Scientist: The target is a bacterial DUF4276 family protein: MKVLIIPEDQELDRYVLKPVVERLFAELARPARIDVLPEPRLRGSSQALDPQTIAAIVRDNPMTDLFLLIVDRDCDRDAHVSKLAARVAEHPDKLIGCLAVEEVECWLLALSDTLPASWREIREHCDPKERYVEPFLAARGSSSPGRGRKAAMRELAGNWRRLVSRCPEIQELSTRIASWLGAREH

The starting nanobody, numbered sequentially along its chain, is: QVQLVESGGGLVQAGGSLRLSCAASGITFSTYVMGWYRQAPGKERELVAGILPRGNIAYYADSVKGRFTISRDNAKNTVYLQMNSLKPEDTAVYYCAARDQYSPVNAYWGQGTQVTVSS

In silico complex, binder last:
């Protein structure tokens, strides 16, 4: 089975999203080939939530079984909640959505036992990437790919339970994928 | 426990109208996509109409466009299907369904209500 992740930013988000989704499918005991959308390049939520852009991606990738559209909630700026729901409704057999709260980079912080603020404060902040994640990565030496994201994500292997406990949207995504898999089997 | 309860089905002559209702309980209704599906004897269940949580976007099967209207009242946790210009081909059991707005798979189903359109 082939799964394609559609992020807001392929260049940075791939280092967080790909390993999380790979682990999620491993936890479901379902083998899948997980890739991040190679083309077209997406330049933020405006393009990632654009109906014609998503329709073209689905059309141009006919061998993909499942698309995962994973975007930041970003305090629901520009009605991200409604736009994501609309994209899923337009592609009912192939597309599952996920809103990262409030940004995908927070999943990286969720792996750590040492946080720069309370987890509630991080979850409620509208710019947690700039406020919490970038300083966290800079303090750790950010020379690895993805401005340090690849190295930081090595913590995933030992901290999956912590991530899922802290980020309920990942459990919600797991449930949607499990339901989608069950529906294909009739 | 989640319940979806349909009402408003019945027998109607071709060209007539019916309004179906589906009352939901046990979910946060305002976060669910609500849909109407139908199943005629010997056929697969098919989508009729769906409506996003805010009620601002609705979608329809081609066979019912221009004749059927889906709407929702989030204050009453209720979704409606106004069916106009009914045809014998619309005869089916009509089901209410609810799904997570980011999943294509319905999580909850009603028991159904019969609609019969006589010629």

Colleague: All structures and binding outcomes here are computed predictions rather than measurements.

Scientist: Is the nanobody with Ile57Leu and Asn106Gly predicted to bind better, worse or the same?

Colleague: Better, so it becomes the current lead. In CDR2, Ile57 only grazes the target's Ala86, whereas leucine lies against target Asp78, Val81 and Ser82. Position 106 in CDR3 makes no lasting contact either way. The binder's framework Tyr37 and Leu47 also engage target Ala89, while its Leu52 and Arg54 lose contacts. Leucine's shape may suit this helix, but neither mutation is isolated.

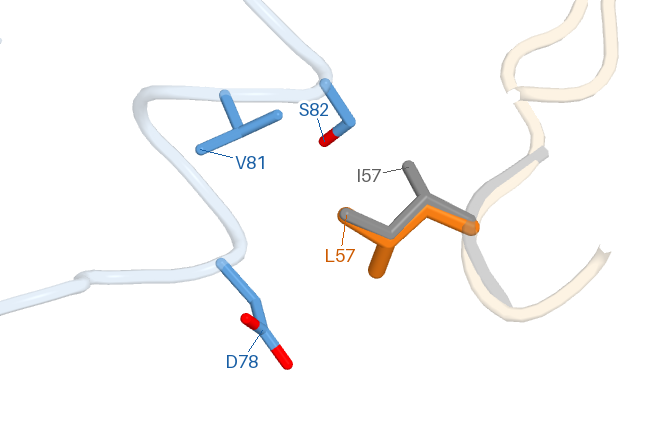
Ile57Leu beside target Asp78, Val81 and Ser82, with the old binder overlaid on the new pose, the old side chain gray, the new orange and target residues blue. In every panel, a dashed line is a polar contact in that particular model; the text counts only contacts that most of the models share.

Scientist: Do Leu57Ile, Asp100Gly, Ser103Pro and Val105Asn improve predicted binding, or are they a liability?

Colleague: A severe liability, with no reliable pose. In the current lead, CDR3's Asp100 forms a salt bridge with target Arg176, Ser103 rests against that arginine, and Val105 covers target Ser179, Trp180 and Ala183. Removing the charge could be costly, but the mutations share the blame.

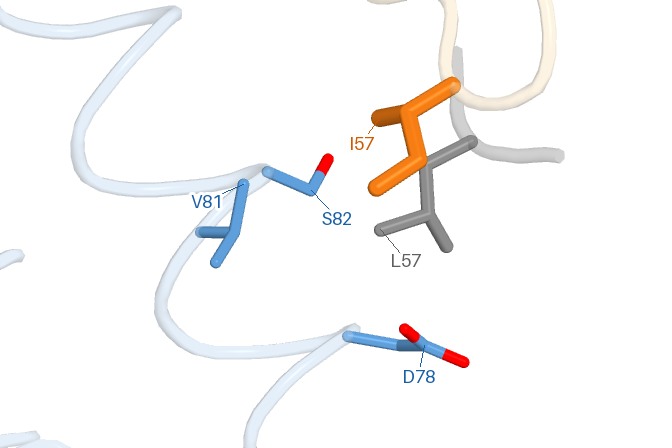
Leu57Ile with target Asp78, Val81 and Ser82.

Scientist: Rate Tyr59Trp: helps, hurts or neutral?

Colleague: It hurts badly in the prediction, leaving no convincing complex. CDR2's Tyr59 lies across target Ala85, Ala86 and Ala89. Their small side chains offer a shallow surface for a ring, and tryptophan's larger, fused rings may fit it poorly.

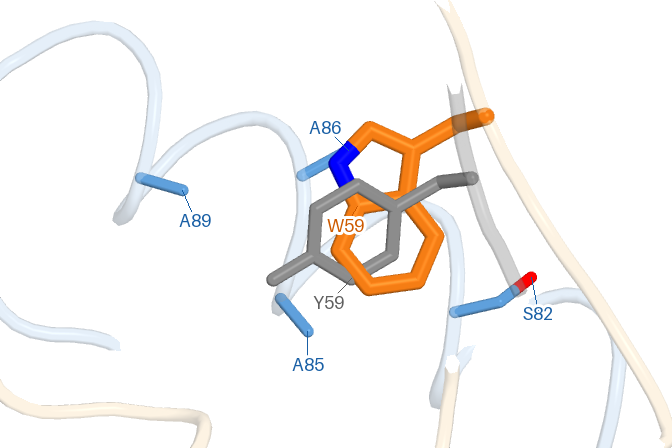
Tyr59Trp with target Ser82, Ala85, Ala86 and Ala89.

Scientist: Is the mutant with Asp100Ser, Tyr102Gln, Ser103Gln and Pro104Ala predicted to bind more strongly?

Colleague: No, far more weakly, and its placement is uncertain. In the current lead, CDR3's Tyr102 nestles among target Leu84, Ala85, Gly97, Leu99 and Arg176, pairing its backbone with that of Gly97 on a strand. Pro104 meets the target loop at Pro92 and Asp93. Losing both rings and the salt bridge plausibly undoes CDR3's hold.

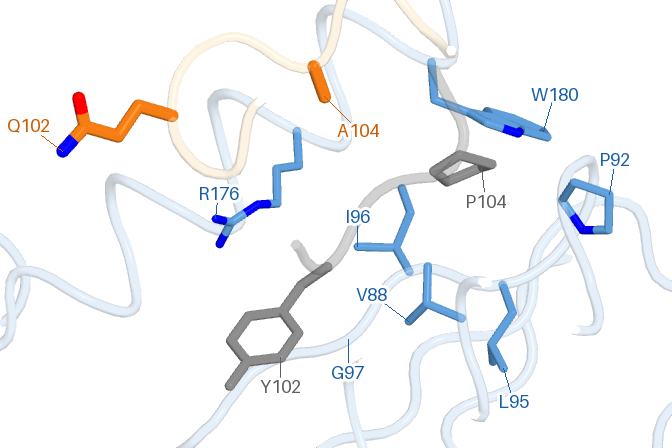
Tyr102Gln and Pro104Ala overlaid on the earlier pose, near target Pro92, Ile96, Gly97 and Arg176.

Scientist: Is Tyr59Met with Val105Thr better, worse or the same?

Colleague: Far worse in the model, which finds no dependable pose. Methionine replaces the flat ring on the target's alanines with a flexible chain, and threonine puts a hydroxyl near target Trp180. Either could be responsible.

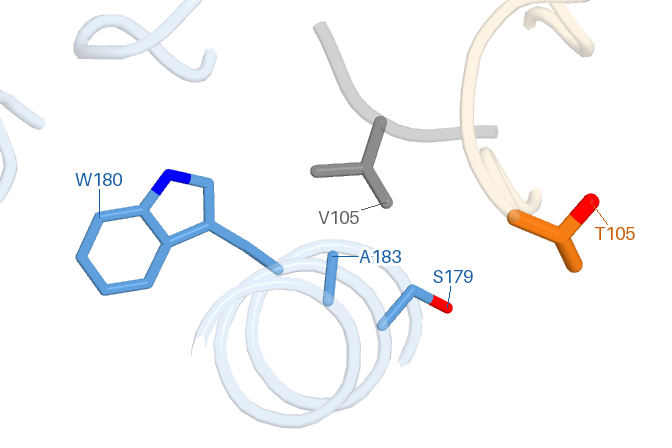
Val105Thr overlaid on the earlier pose, beside target Ser179, Trp180 and Ala183.

Scientist: Does Tyr102Phe improve binding, or is it a liability?

Colleague: It's a predicted liability. Phenylalanine keeps the same target neighbors and the Gly97 backbone pairing, and it takes up contact with target Val81 as the binder's Leu57 loses it. The missing hydroxyl may matter: it hydrogen-bonds to Val81's backbone in the starting design, although that bond isn't seen in the current lead.

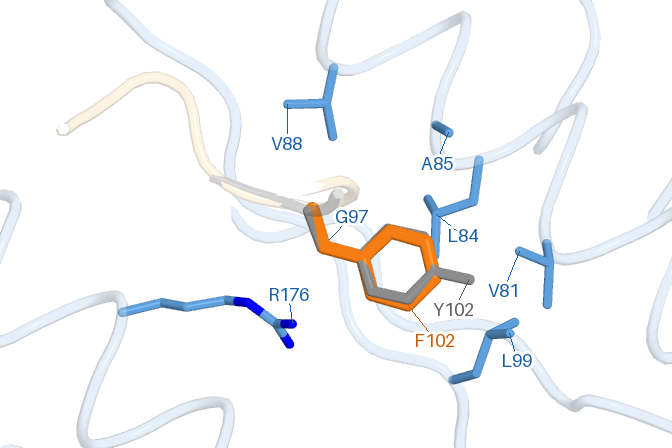
Tyr102Phe among target Val81, Leu84, Ala85, Gly97, Leu99 and Arg176.

Scientist: How would you rate Arg54Lys, Tyr59Phe, Arg99Met and Val105Ala together?

Colleague: They help in the prediction, and all carry into the current lead. Phe59 covers the same target alanines, so the hydroxyl seems dispensable there. Ala105 keeps target Ser179 and Trp180 but loses Ala183. Position 54 stays free of lasting contacts, and CDR3's Met99 only brushes target Ala89. The contacts don't explain the gain.

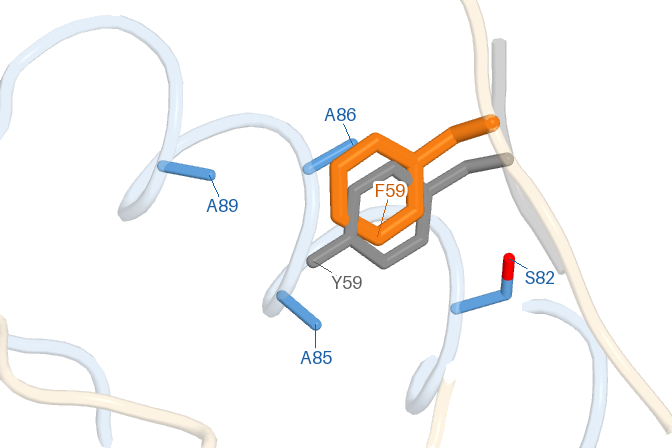
Tyr59Phe with target Ser82, Ala85, Ala86 and Ala89.

Scientist: Are Phe59Ala, Gln101Met, Tyr102Met and Pro104Trp predicted to strengthen binding?

Colleague: No, it appears much weaker, with no trustworthy pose. The binder gives up its aromatic rings over the target's alanines and beside target Gly97, while a bulky tryptophan replaces the proline at target Pro92. Being hydrophobic is probably not enough without the matching shape.

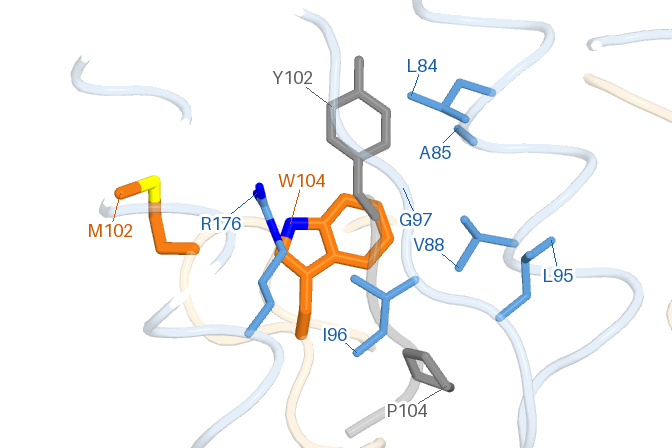
Pro104Trp and Tyr102Met overlaid on the earlier pose, near target Leu84, Ile96, Gly97 and Arg176.

Scientist: Is Leu57Asn with Tyr102Val better, worse or the same?

Colleague: Far worse, by prediction. Asn57 keeps target Ser82 but loses Asp78. Val102 preserves the backbone pairing with target Gly97 yet no longer reaches Ala85 or Leu99. That suggests the pairing needs side-chain packing around it, though either mutation may contribute.

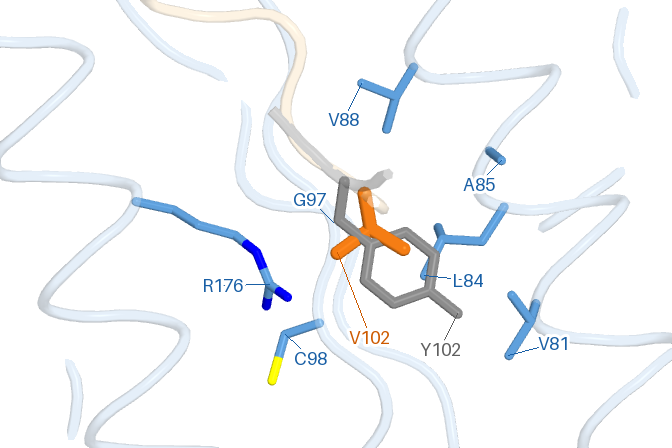
Tyr102Val among target Leu84, Ala85, Gly97 and Arg176.

Scientist: Do Leu57Asp, Phe59Asn, Asp100Asn and Tyr102Arg improve binding, or are they a liability?

Colleague: A major predicted liability, with no settled pose. On the current lead's geometry, Asp57 would face the target's Asp78 and Arg102 its Arg176, pairing like charges. Asn100 can't form the salt bridge, and Asn59 offers the target's alanines a polar group. Their effects can't be separated.

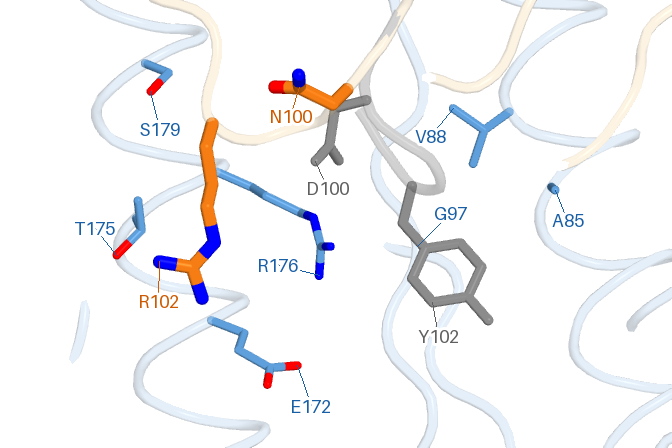
Tyr102Arg and Asp100Asn overlaid on the earlier pose, near target Ala85, Gly97 and Arg176.

Scientist: Rate Phe59Arg: helps, hurts or neutral?

Colleague: It hurts greatly in the model, and no credible pose remains. The methyl groups of target Ala85, Ala86 and Ala89 suit a flat nonpolar ring, and presumably offer little to a flexible, charged arginine.

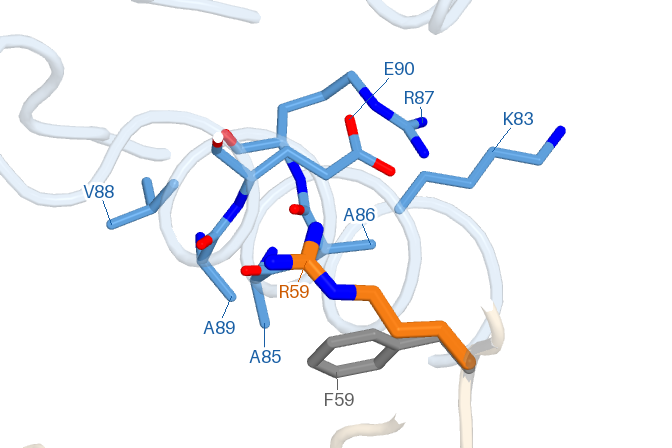
Phe59Arg overlaid on the earlier pose, near target Ala85, Ala86, Ala89 and Glu90.

Scientist: Is the Met99Arg mutant predicted to bind more strongly?

Colleague: Yes, and it becomes the current lead. The restored arginine lightly touches target Val88 and Pro92 as well as Ala89. The binder's Tyr102 regains its hydrogen bond to target Val81's backbone, and Pro104 reaches target Trp180. Arginine may act indirectly by positioning CDR3, so the earlier gain probably came despite methionine.

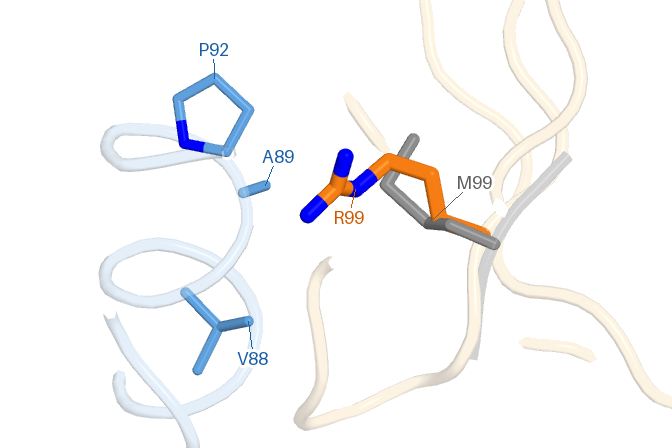
Met99Arg with target Val88, Ala89 and Pro92.

Scientist: Is Leu52Ile better, worse or the same?

Colleague: Predicted to be far worse. CDR2's Leu52 only skims target Val81 and Ala85, while isoleucine presses on Val81 and Ser82, and the binder's Lys54 and Asn56 gain polar bonds to target Asp78. But Tyr102 loses its Val81 hydrogen bond and Ala85 contact, and Leu47 leaves target Glu90. The new contacts seem to come at the expense of more valuable ones.

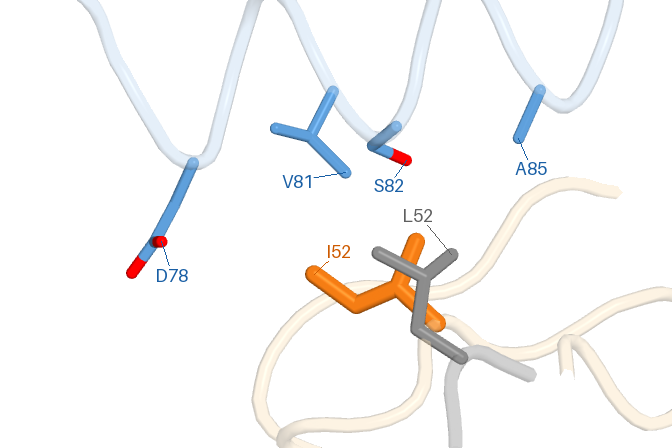
Leu52Ile with target Asp78, Val81, Ser82 and Ala85.

Scientist: Does Gln101Leu improve binding, or is it a liability?

Colleague: Neither; it's predicted to be about neutral, and the current lead keeps glutamine. CDR3's Gln101 brushes target Val81, Ala85, Val88 and Arg176. Leucine settles against Val81, but the binder's Tyr102 loses its hydrogen bond there, so the changes may cancel.

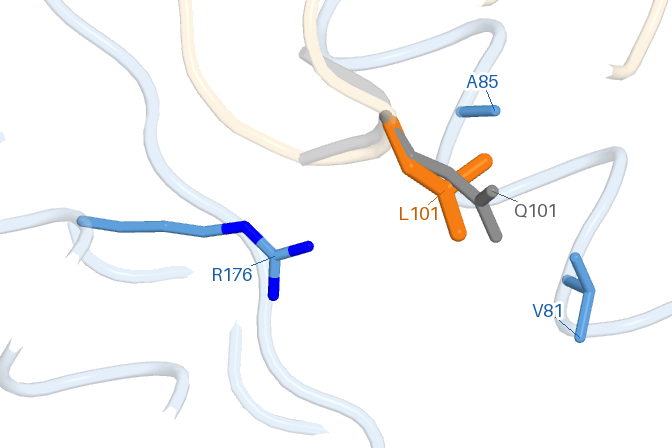
Gln101Leu with target Val81, Ala85 and Arg176.

Scientist: How do you rate Leu57Phe with Arg99Asn?

Colleague: They hurt predicted binding heavily. Phe57 keeps target Ser82 but loses Asp78 and Val81, and Asn99 makes no lasting contact. Tyr102 again loses its Val81 hydrogen bond and Ala85 packing. Either mutation might shift the loops.

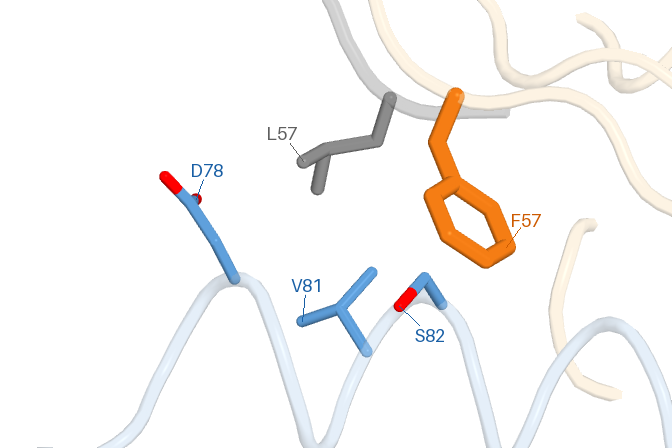
Leu57Phe with target Asp78, Val81 and Ser82.

Scientist: Is the Leu57Tyr and Ser103Phe mutant predicted to bind more strongly?

Colleague: No, much more weakly, without a believable pose. Large rings replace the leucine on the target helix and the small serine against target Arg176. Crowding at either site is plausible.

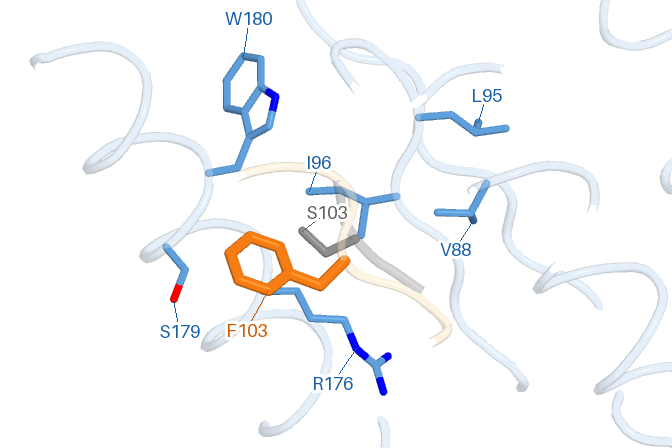
Ser103Phe near target Ile96, Arg176, Ser179 and Trp180.

Scientist: Is Gln101Val with Pro104Ala better, worse or the same?

Colleague: Worse in the prediction. Val101 barely reaches target Val81 and Ala85, and Ala104 keeps target Pro92 but loses Asp93 and Trp180. CDR2 gains contacts, yet Tyr102 loses its Val81 hydrogen bond and Ala85 packing. Proline's rigidity may help shape CDR3, though valine could also be responsible.

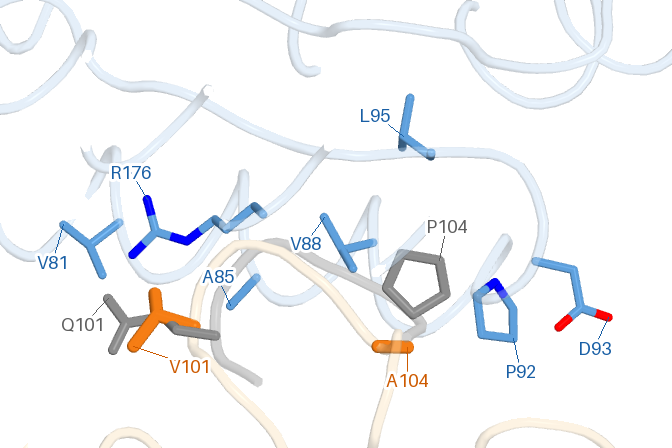
Pro104Ala and Gln101Val with target Val81, Ala85, Pro92 and Asp93.

Scientist: Does Tyr102Ala improve binding, or is it a liability?

Colleague: It's a large predicted liability. Alanine merely grazes target Arg176, losing the hydrophobic packing and the hydrogen bonds to target Val81 and Gly97. The binder's Asp100 also packs less against Arg176. Even the backbone pairing goes, suggesting that the side chain anchors the loop.

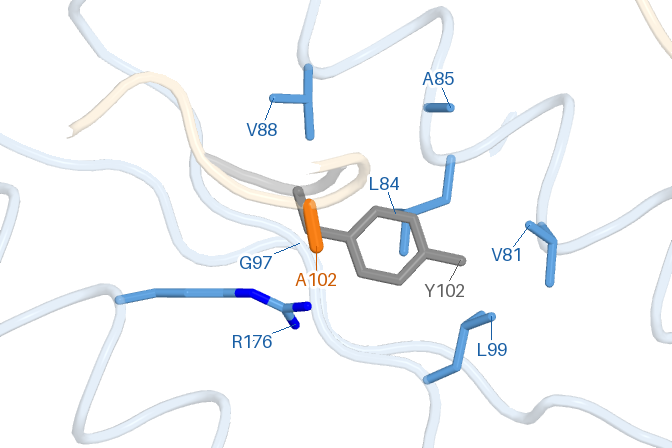
Tyr102Ala among target Val81, Leu84, Ala85, Gly97, Leu99 and Arg176.

Scientist: Which design comes out best overall?

Colleague: The current lead, carrying Arg54Lys, Ile57Leu, Tyr59Phe, Val105Ala and Asn106Gly. It has a confidently modelled interface and is predicted to bind far better than the start: QVQLVESGGGLVQAGGSLRLSCAASGITFSTYVMGWYRQAPGKERELVAGILPKGNLAFYADSVKGRFTISRDNAKNTVYLQMNSLKPEDTAVYYCAARDQYSPAGAYWGQGTQVTVSS

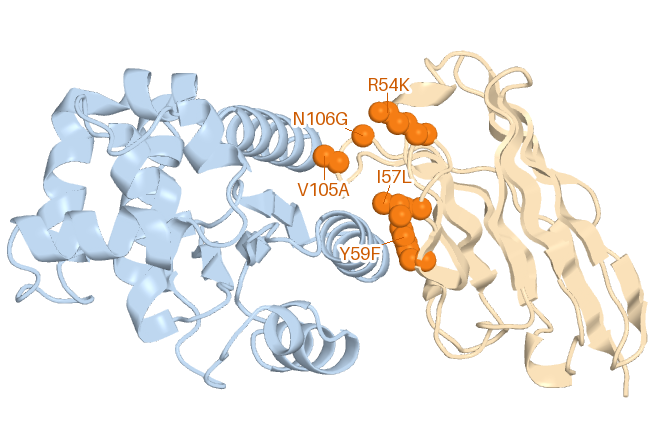
The final complex, with the target pale blue, the binder pale orange and side chains that differ from the start as orange spheres.

Scientist: What does this target want from a binder?

Colleague: The predictions favor tyrosine at binder position 102, with its ring against target Leu84, Ala85 and Leu99, its backbone paired with Gly97 and its hydroxyl toward Val81. They favor phenylalanine or tyrosine at 59 over the target's alanine patch, and arginine over methionine at 99.

With less certainty, since these positions change only alongside others, they favor Leu57 on the target helix, an acidic Asp100 and a small Ser103 at target Arg176, Pro104 at the target's Pro92 loop, and a small nonpolar residue at 105 by target Trp180. The binder's framework Tyr37 and Leu47 add support around target Ala89, and position 101 tolerates leucine.

They disfavor tryptophan or arginine at 59, isoleucine at 52, and any trimming of Tyr102. Extra contacts elsewhere don't appear to compensate when that tyrosine loses its fit.